Designing a minibinder against the sporulation protein YqfC

A phenylalanine sits at the end of a strand in the putative sporulation protein YqfC from Eubacteriales, just before a serine-glycine loop. This patch is the site for an 82-residue minibinder. Every structure and binding effect described here is computed, with nothing measured.

Target sequence, possibly one domain of the protein: MNVPGDVLYGDVLVRLSGNREAIIENYKGILLYTPEEIAVACKKFTLRFCGEHMHIQYFSGSDMKVIGTIETITYVSNGDLCF

Starting binder: HKLTLKELKEIIKEILKENGIEDVGLSVDEEENTIDIYISKSFEEVLNTIIPYIVEVIKKTGSNDIRIQFYEVDEEEIKKYQ

Here is the predicted structure of the unmutated complex.
Amino acid sequence: MNVPGDVLYGDVLVRLSGNREAIIENYKGILLYTPEEIAVACKKFTLRFCGEHMHIQYFSGSDMKVIGTIETITYVSNGDLCF
Amino acid sequence: HKLTLKELKEIIKEILKENGIEDVGLSVDEEENTIDIYISKSFEEVLNTIIPYIVEVIKKTGSNDIRIQFYEVDEEEIKKYQ
């Protein structure tokens, strides 16, 4: 997310390689983790990854790499996780 | 207080034990500041179980620079890492 990007300090960054890999930086936690849905807590919102056969290949306290088939990525307001 | 690689490895072992997870290999890579976790059985189920706990430990201790790397391996290969 880079337009407008004047106050993005500390925001989550997502780098995609096709629909097979995502590197997520500056995440705060993991709220839900299944092969079909990974919900990543961020400072201002939750990132919801939906797809097939997804798993985390690696992570640290600051970044993680999700691999699999990624179908959608949704920005969800914190506290508004719907089924 | 920040954790060393050895300390975090021991905590991961306790997480595995408390969740009844067997046949997981652990190794430490000091050069890459990484703990490698090798899983041979129920790869996705093991990840679902342990990742939230490990993330919580890393965040609470400020050990944010340690990397956790996962590998799916067969049962024969996992013995190298136990």
């Amino acid at each position: 997310m880079n337009v407008p990007g004047d106050v993005l300090y500390g925001d989550v960054l997502v780098r995609l390689s096709g629909n097979r890999e995502a590197i997520i930086e500056n995440y705060k936690g993991i709220l839900l983790y299944t092969p079909e849905e990974i919900a990543v807590a961020c400072k201002k919102f939750t990132l919801r990854f939906c797809g097939e056969h997804m798993h985390i290949q690696y992570f640290s306290g600051s970044d993680m790499k999700v691999i699999g088939t990624i179908e959608t990525i949704t920005y969800v307001s914190n506290g508004d996780l719907c089924f | 207080h920040k954790l060393t690689l050895k300390e975090l490895k021991e905590i991961i072992k306790e997480i595995l034990k408390e969740n009844g997870i067997e046949d997981v290999g652990l190794s430490v890579d000091e050069e890459e500041n990484t703990i490698d976790i090798y899983i041979s059985k129920s790869f996705e189920e093991v990840l679902n179980t342990i990742i939230p706990y490990i993330v919580e430990v890393i965040k609470k201790t400020g050990s944010n620079d340690i990397r956790i790397q996962f590998y799916e391996v067969d049962e024969e290969e996992i013995k190298k890492y136990q």

That phenylalanine is target F59. The binder lays its second helix across it and pairs its third strand with the target's backbone. Every swap is in the binder, and each mutant is built on and compared with the reference, the best design so far.

1. Problem: Binder E44, in helix 2, rests against target P35. K59, further along, touches target Y27, K28 and G61 and hydrogen-bonds to the backbone of Y27 and G61. Do E44M and K59W together raise or lower predicted affinity? Solution: They lower it, and the reference stands. M44 adds target H55, but W59 makes no lasting contact. The likely cost is losing the lysine's hold, although neither swap is tested alone.

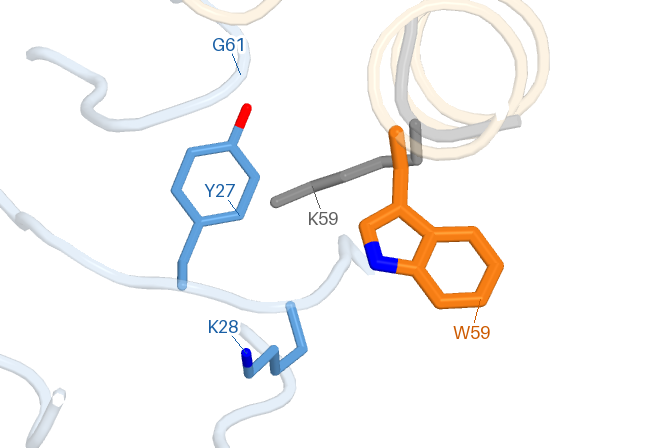
K59W beside target Y27, K28 and G61, with the old side chain gray, the new one orange and the target blue. Throughout, dashed lines are the polar contacts of just the one model drawn; the text goes by what most predictions agree on, which may be fewer bonds.

2. Problem: Binder N48, in helix 2, touches target Y33, K59 holds the Y27 and G61 backbone, and Q69, in strand 3, bonds to the Q57 backbone and touches Y58. With N48A, K59R and Q69A, is predicted binding tightened or loosened? Solution: Seemingly neither, so none is kept. A48 still meets target Y33, R59 engages only K28, and A69 scarcely reaches the target. Gains and losses may cancel.

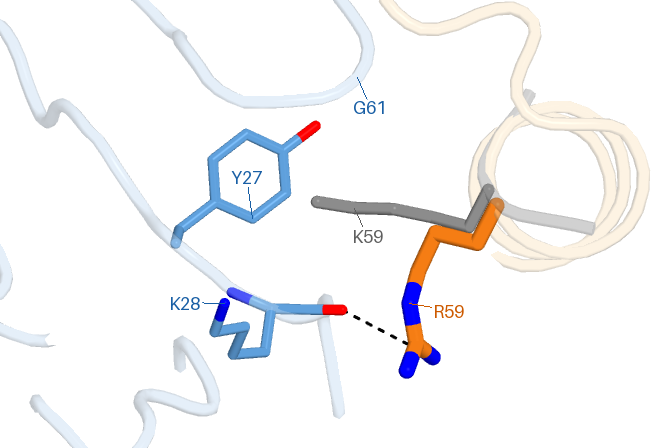
K59R with target Y27, K28 and G61.

3. Problem: Binder F43, in the loop before helix 2, leans on target H55. Is the F43M mutant predicted to be weaker or stronger? Solution: Neither, and the reference is unchanged. M43 only grazes the histidine, which suggests that this contact contributes little.

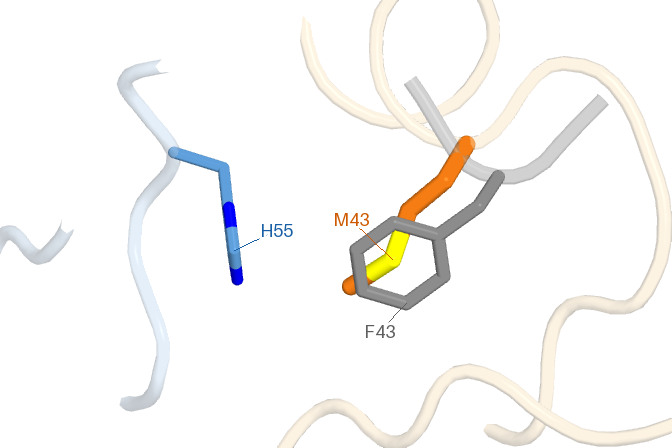
F43M near target H55.

4. Problem: Binder N48 lies against the ring of target Y33. Does N48A alone gain or lose predicted affinity? Solution: It gains, and becomes the reference. A48 touches the same tyrosine, so contacts do not explain the gain. Alanine favors a helix, and a nonpolar group may suit the ring better than an amide does. The other swaps in mutant 2 may have masked this benefit.

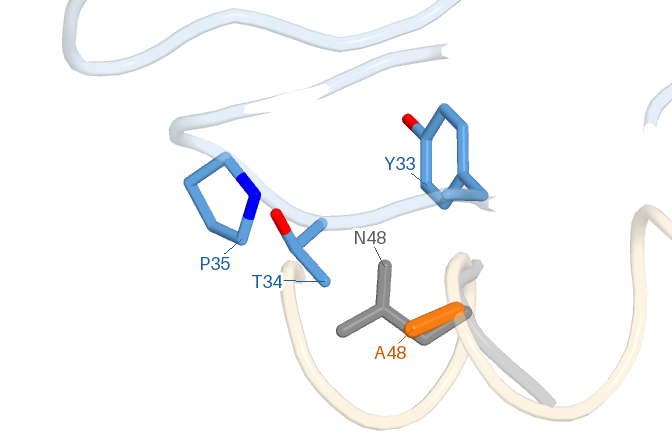
N48A with target Y33, T34 and P35.

5. Problem: Binder I51, in helix 2, touches target Y33, I56 and F59. F70, in strand 3, touches F59 and pairs with the Q57 backbone. Do I51L and F70I tighten or loosen modelled binding? Solution: They tighten it, by the look of it, and both are kept. L51 trades target Y33 for I30, while I70 keeps the backbone bond and now rests on Q57. Binder V55 gains target Y27, and binder Q69 leaves Y58. The helix may settle better beside a smaller, strand-favoring residue at 70, but the credit cannot be divided.

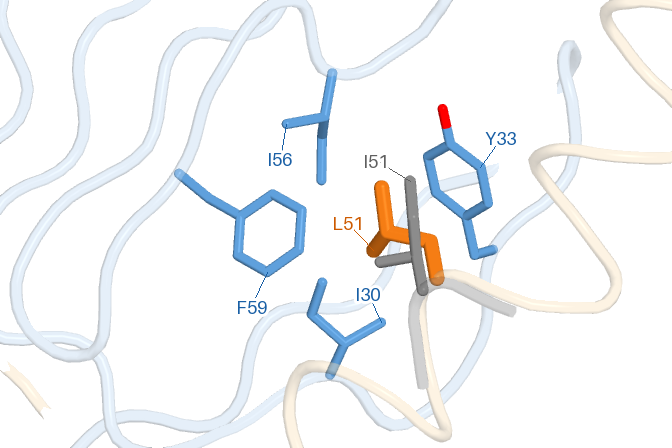
I51L among target I30, Y33, I56 and F59.

6. Problem: In helix 2, binder L51 touches target I30, I56 and F59, I58 just brushes F59 and G61, and K59 bonds to the Y27 and G61 backbone. Weaker or stronger in the model: the binder with L51V, I58L and K59R? Solution: Stronger, and all three carry forward. V51 touches only target F59, L58 lies against S60 and G61, and R59 bonds to the backbone of Y27, K28 and G61, despite K28's nearby positive charge. Binder N64 gains a backbone hydrogen bond to target S60. A closer fit around this loop is a plausible cause.

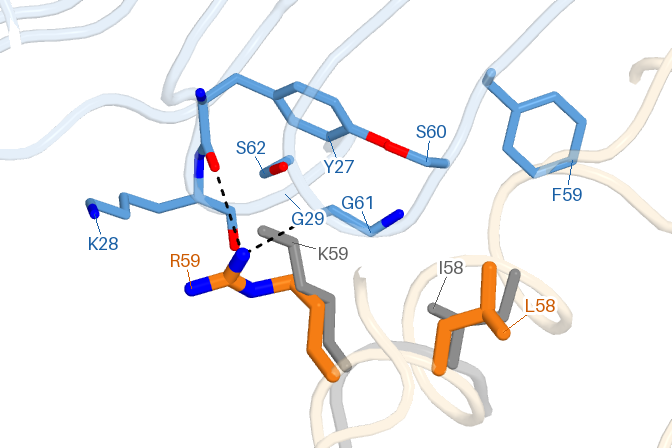
K59R and I58L near target Y27, K28, S60 and G61.

7. Problem: Binder N64, in the loop before strand 3, bonds through its backbone to target S60 and G61. R67, in the strand, rests on Y58. Do N64R and R67N raise or lower predicted affinity? Solution: Neither, and both are set aside. R64 keeps those bonds but brings positive charge near target K28, while N67 loses Y58. The bonds need no particular side chain, which may explain the tolerance.

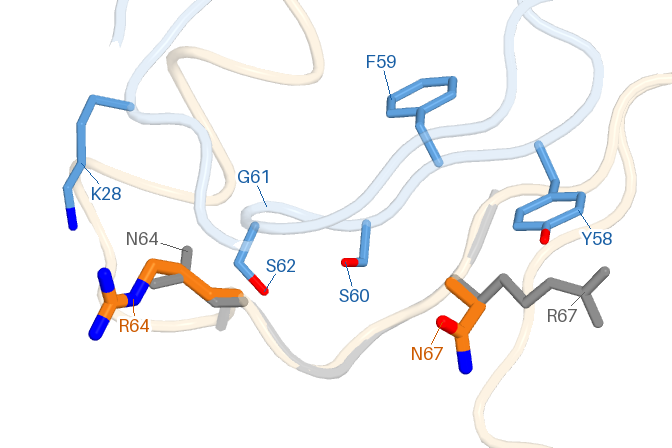
N64R and R67N near target K28, Y58, S60 and G61.

8. Problem: In helix 2, binder L47 touches target Y33 and H55, and I54 touches F59. R67 rests on Y58. With L47H, I54Y and R67K, is predicted binding tightened or loosened? Solution: Greatly loosened, so the reference stays. H47 hydrogen-bonds to target Y33 and the I56 backbone, Y54 still meets F59, and K67 leaves Y58. Binder Q69 and I70 lose a hydrogen bond and a packing contact, respectively, with target Q57. Polar rings replacing greasy side chains may disturb the fit, though no single swap can be blamed.

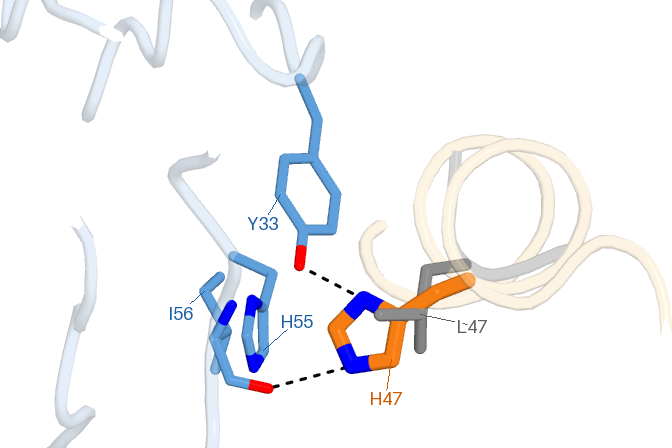
L47H with target Y33, H55 and I56.

9. Problem: Binder P52, in helix 2, skims target I30 and Y33, while R59 bonds to the Y27, K28 and G61 backbone. Is the mutant with P52K and R59M predicted to be weaker or stronger? Solution: Neither, and it is dropped. K52 hardly reaches the target, and binder F43, E44 and L47 lose contacts. M59 gives up the hydrogen bonds but lies against all three residues. Packing there, without repulsion from target K28, may be compensation enough.

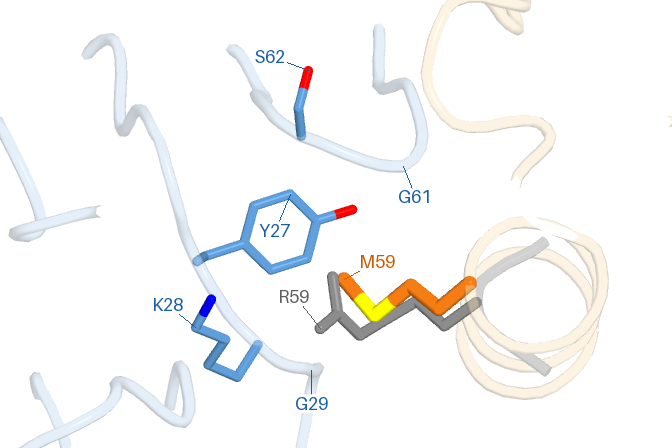
R59M beside target Y27, K28 and G61.

10. Problem: Binder V55, in helix 2, nestles against target Y27, I30 and F59. I68, in strand 3, touches F59 and pairs with its backbone. Do V55I and I68A gain or lose predicted affinity? Solution: Neither gain nor loss, so the reference holds. Both keep their partners. Isoleucine shares valine's branching next to the backbone, and alanine can still pair as a strand, which probably preserves the fit.

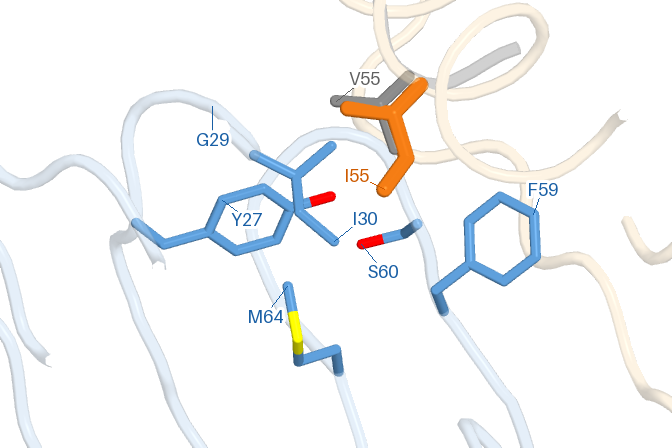
V55I among target Y27, I30 and F59.

11. Problem: Binder I68 meets target F59 through both packing and a backbone bond. Does I68V tighten or loosen modelled binding? Solution: Seemingly neither, and I68 stays. V68 retains both interactions, so the missing carbon appears dispensable.

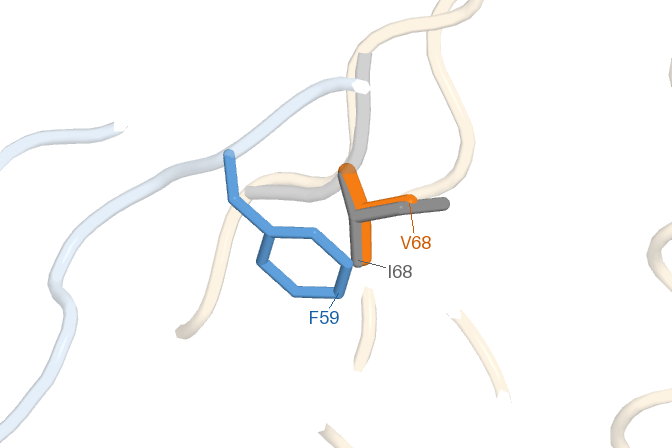
I68V next to target F59.

12. Problem: Binder R59 bonds to the backbone of target Y27, K28 and G61. Weaker or stronger in the model: the binder with R59Q? Solution: Neither, and R59 stays. Q59 bonds to the backbone of target K28 and G61 but loses Y27. Relief from charge repulsion may offset that loss.

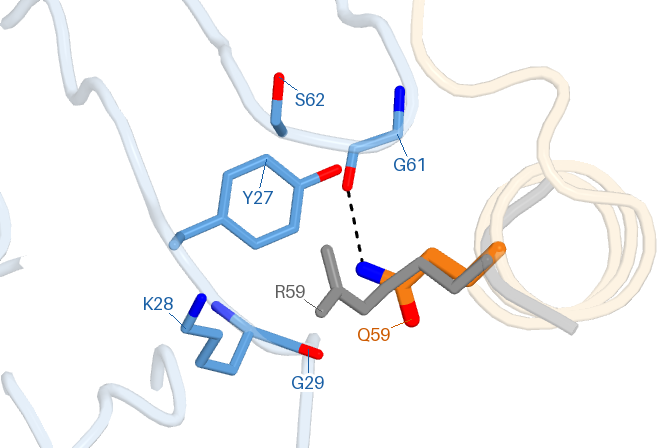
R59Q with target Y27, K28 and G61.

13. Problem: In strand 3, binder I68 pairs with target F59, and Q69 bonds to the Q57 backbone. Do I68S and Q69S raise or lower predicted affinity? Solution: Neither, and they are not kept. S68 holds its contacts, while S69 loses its bond and binder I70 stops packing against target Q57. Binder I37 and P52 pick up contacts. Strand pairing seems to matter more than these two side chains.

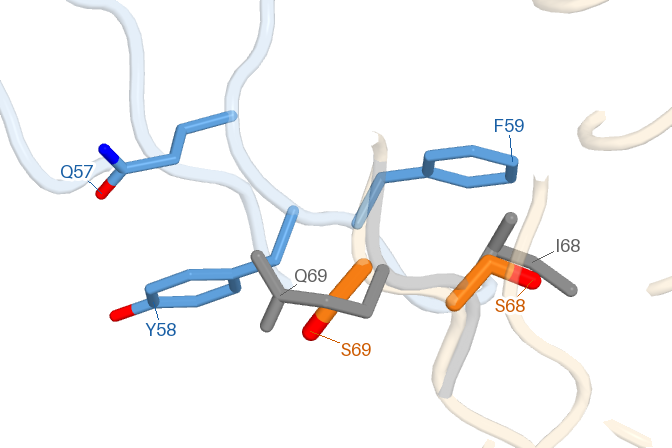
I68S and Q69S along target Q57, Y58 and F59.

14. Problem: Binder P52 lightly brushes target I30 and Y33, and R67 rests on Y58. With P52L and R67L, is predicted binding tightened or loosened? Solution: Seemingly neither, leaving the reference in place. L52 settles on target I30, and L67 keeps Y58, joined by binder Q69. Binder F43, E44 and L47 lose contacts, perhaps cancelling any benefit.

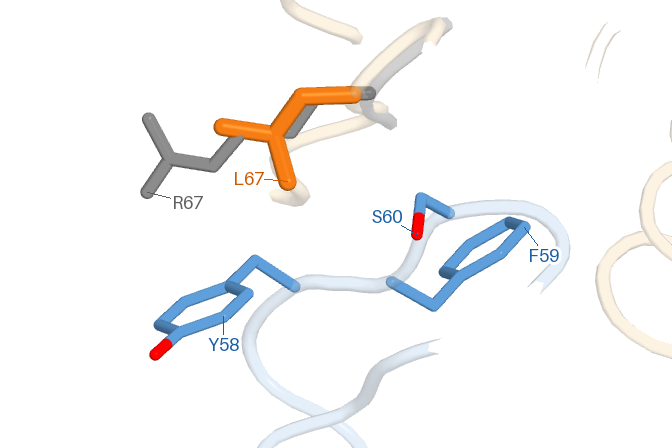
R67L near target Y58, F59 and S60.

15. Problem: Binder A48 now only grazes target Y33, and N64 bonds through its backbone to S60 and G61. Is the mutant with A48W and N64E predicted to be weaker or stronger? Solution: Stronger, and it becomes the reference. W48 covers target Y33 and P35, and E64 keeps the backbone bonds. Binder P52 closes onto target I30 and Y33, while binder F43, E44 and L47 lose contacts. A broad ring against tyrosine and proline is a likely benefit, but the glutamate's charge may also help.

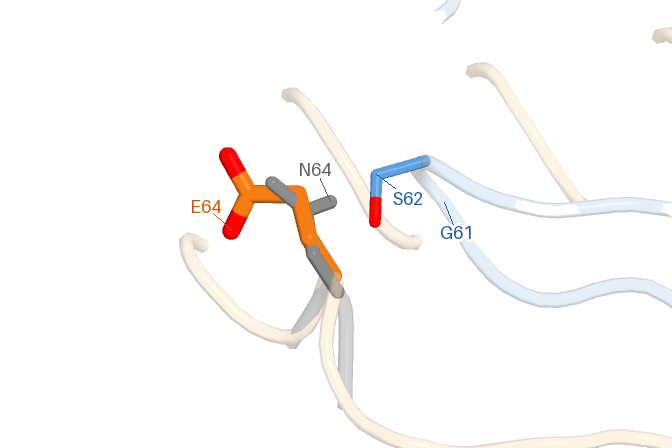
N64E beside target G61 and S62.

16. Problem: Binder V55 touches target Y27, I30 and F59. Does V55L gain or lose predicted affinity? Solution: It loses heavily, and V55 stays. L55 reaches target G29 but leaves F59. Binder P52 also loses target Y33, and binder L58 loses G61. Since the equally large isoleucine is tolerated in mutant 10, shape is the likely problem: leaving the branch one carbon further out may shift the helix.

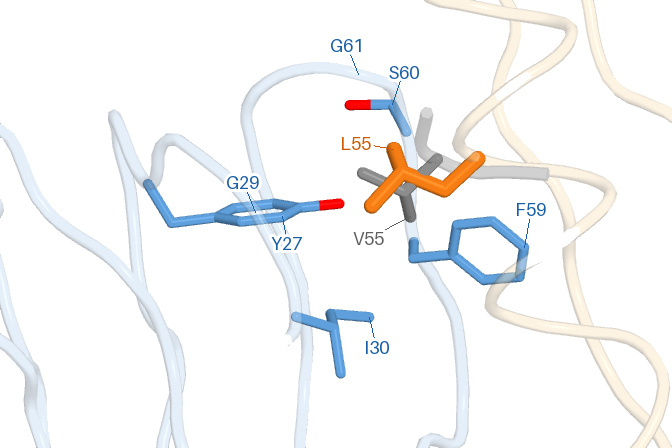
V55L among target Y27, G29, I30 and F59.

17. Problem: Binder K2 and T4, in the opening loop, and D36, in strand 2, have no lasting target contact. Do K2R, T4S and D36N tighten or loosen modelled binding? Solution: Seemingly neither, and none is kept. The new residues also stay off the target, which probably explains the result.

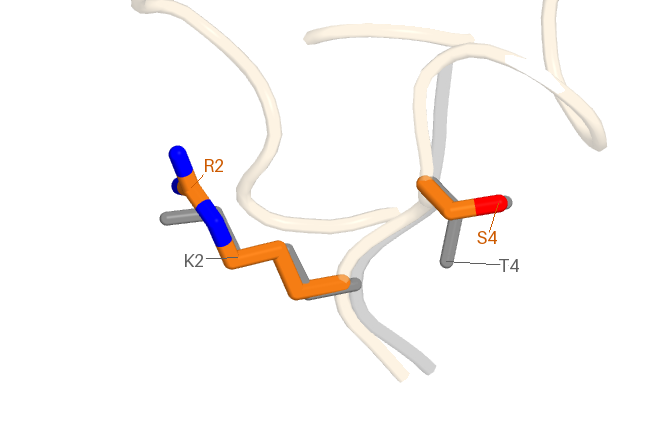
K2R and T4S, with no target residue near enough to draw.

18. Problem: Binder I68 still touches and pairs with target F59. Weaker or stronger in the model: the current reference with I68V? Solution: Neither, and I68 stays. As in mutant 11, valine keeps both interactions, suggesting little dependence on side-chain size.

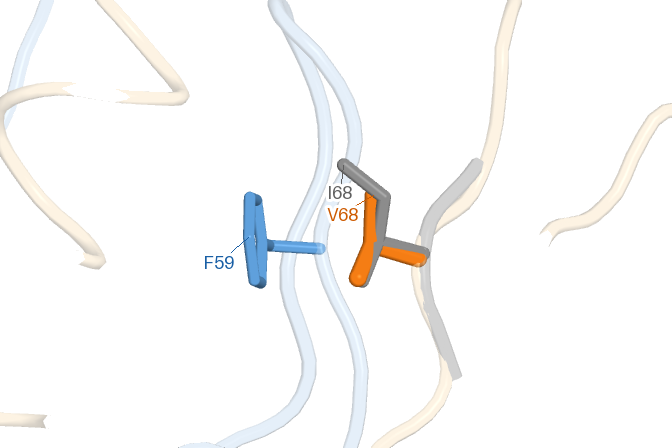
I68V against target F59.

The best design overall is mutant 15, with far better predicted binding than the start and a confidently modelled interface. It carries N48W, I51V, I58L, K59R, N64E and F70I.

Final binder: HKLTLKELKEIIKEILKENGIEDVGLSVDEEENTIDIYISKSFEEVLWTIVPYIVEVLRKTGSEDIRIQIYEVDEEEIKKYQ

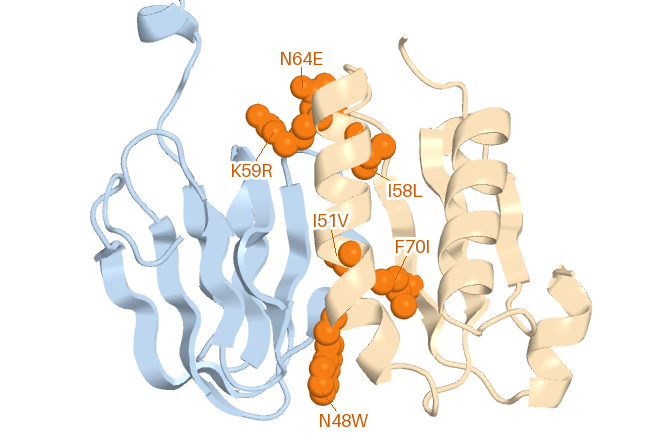
The final complex, with the target pale blue, the binder pale orange and side chains changed from the start as orange spheres.

What does this target want? The predictions favor a nonpolar helix face over target I30, Y33 and F59, built from binder V51, P52, I54 and V55. Position 55 takes valine or isoleucine. Position 48 favors a nonpolar residue against target Y33, with tryptophan also reaching P35. Binder L58 covers target S60 and G61, and position 59 suits a long, flexible side chain that reaches target K28 and G61, with or without a charge.

The predictions also favor keeping the backbone bonds from binder 64, 68 and 70 to target G61, F59 and Q57. Side chains at 64 and 67 to 69 are fairly free to vary. The clearest thing to avoid is leucine at binder 55. Tryptophan at 59, and histidine at 47 with tyrosine at 54, are also suspect, though each appears only alongside other swaps.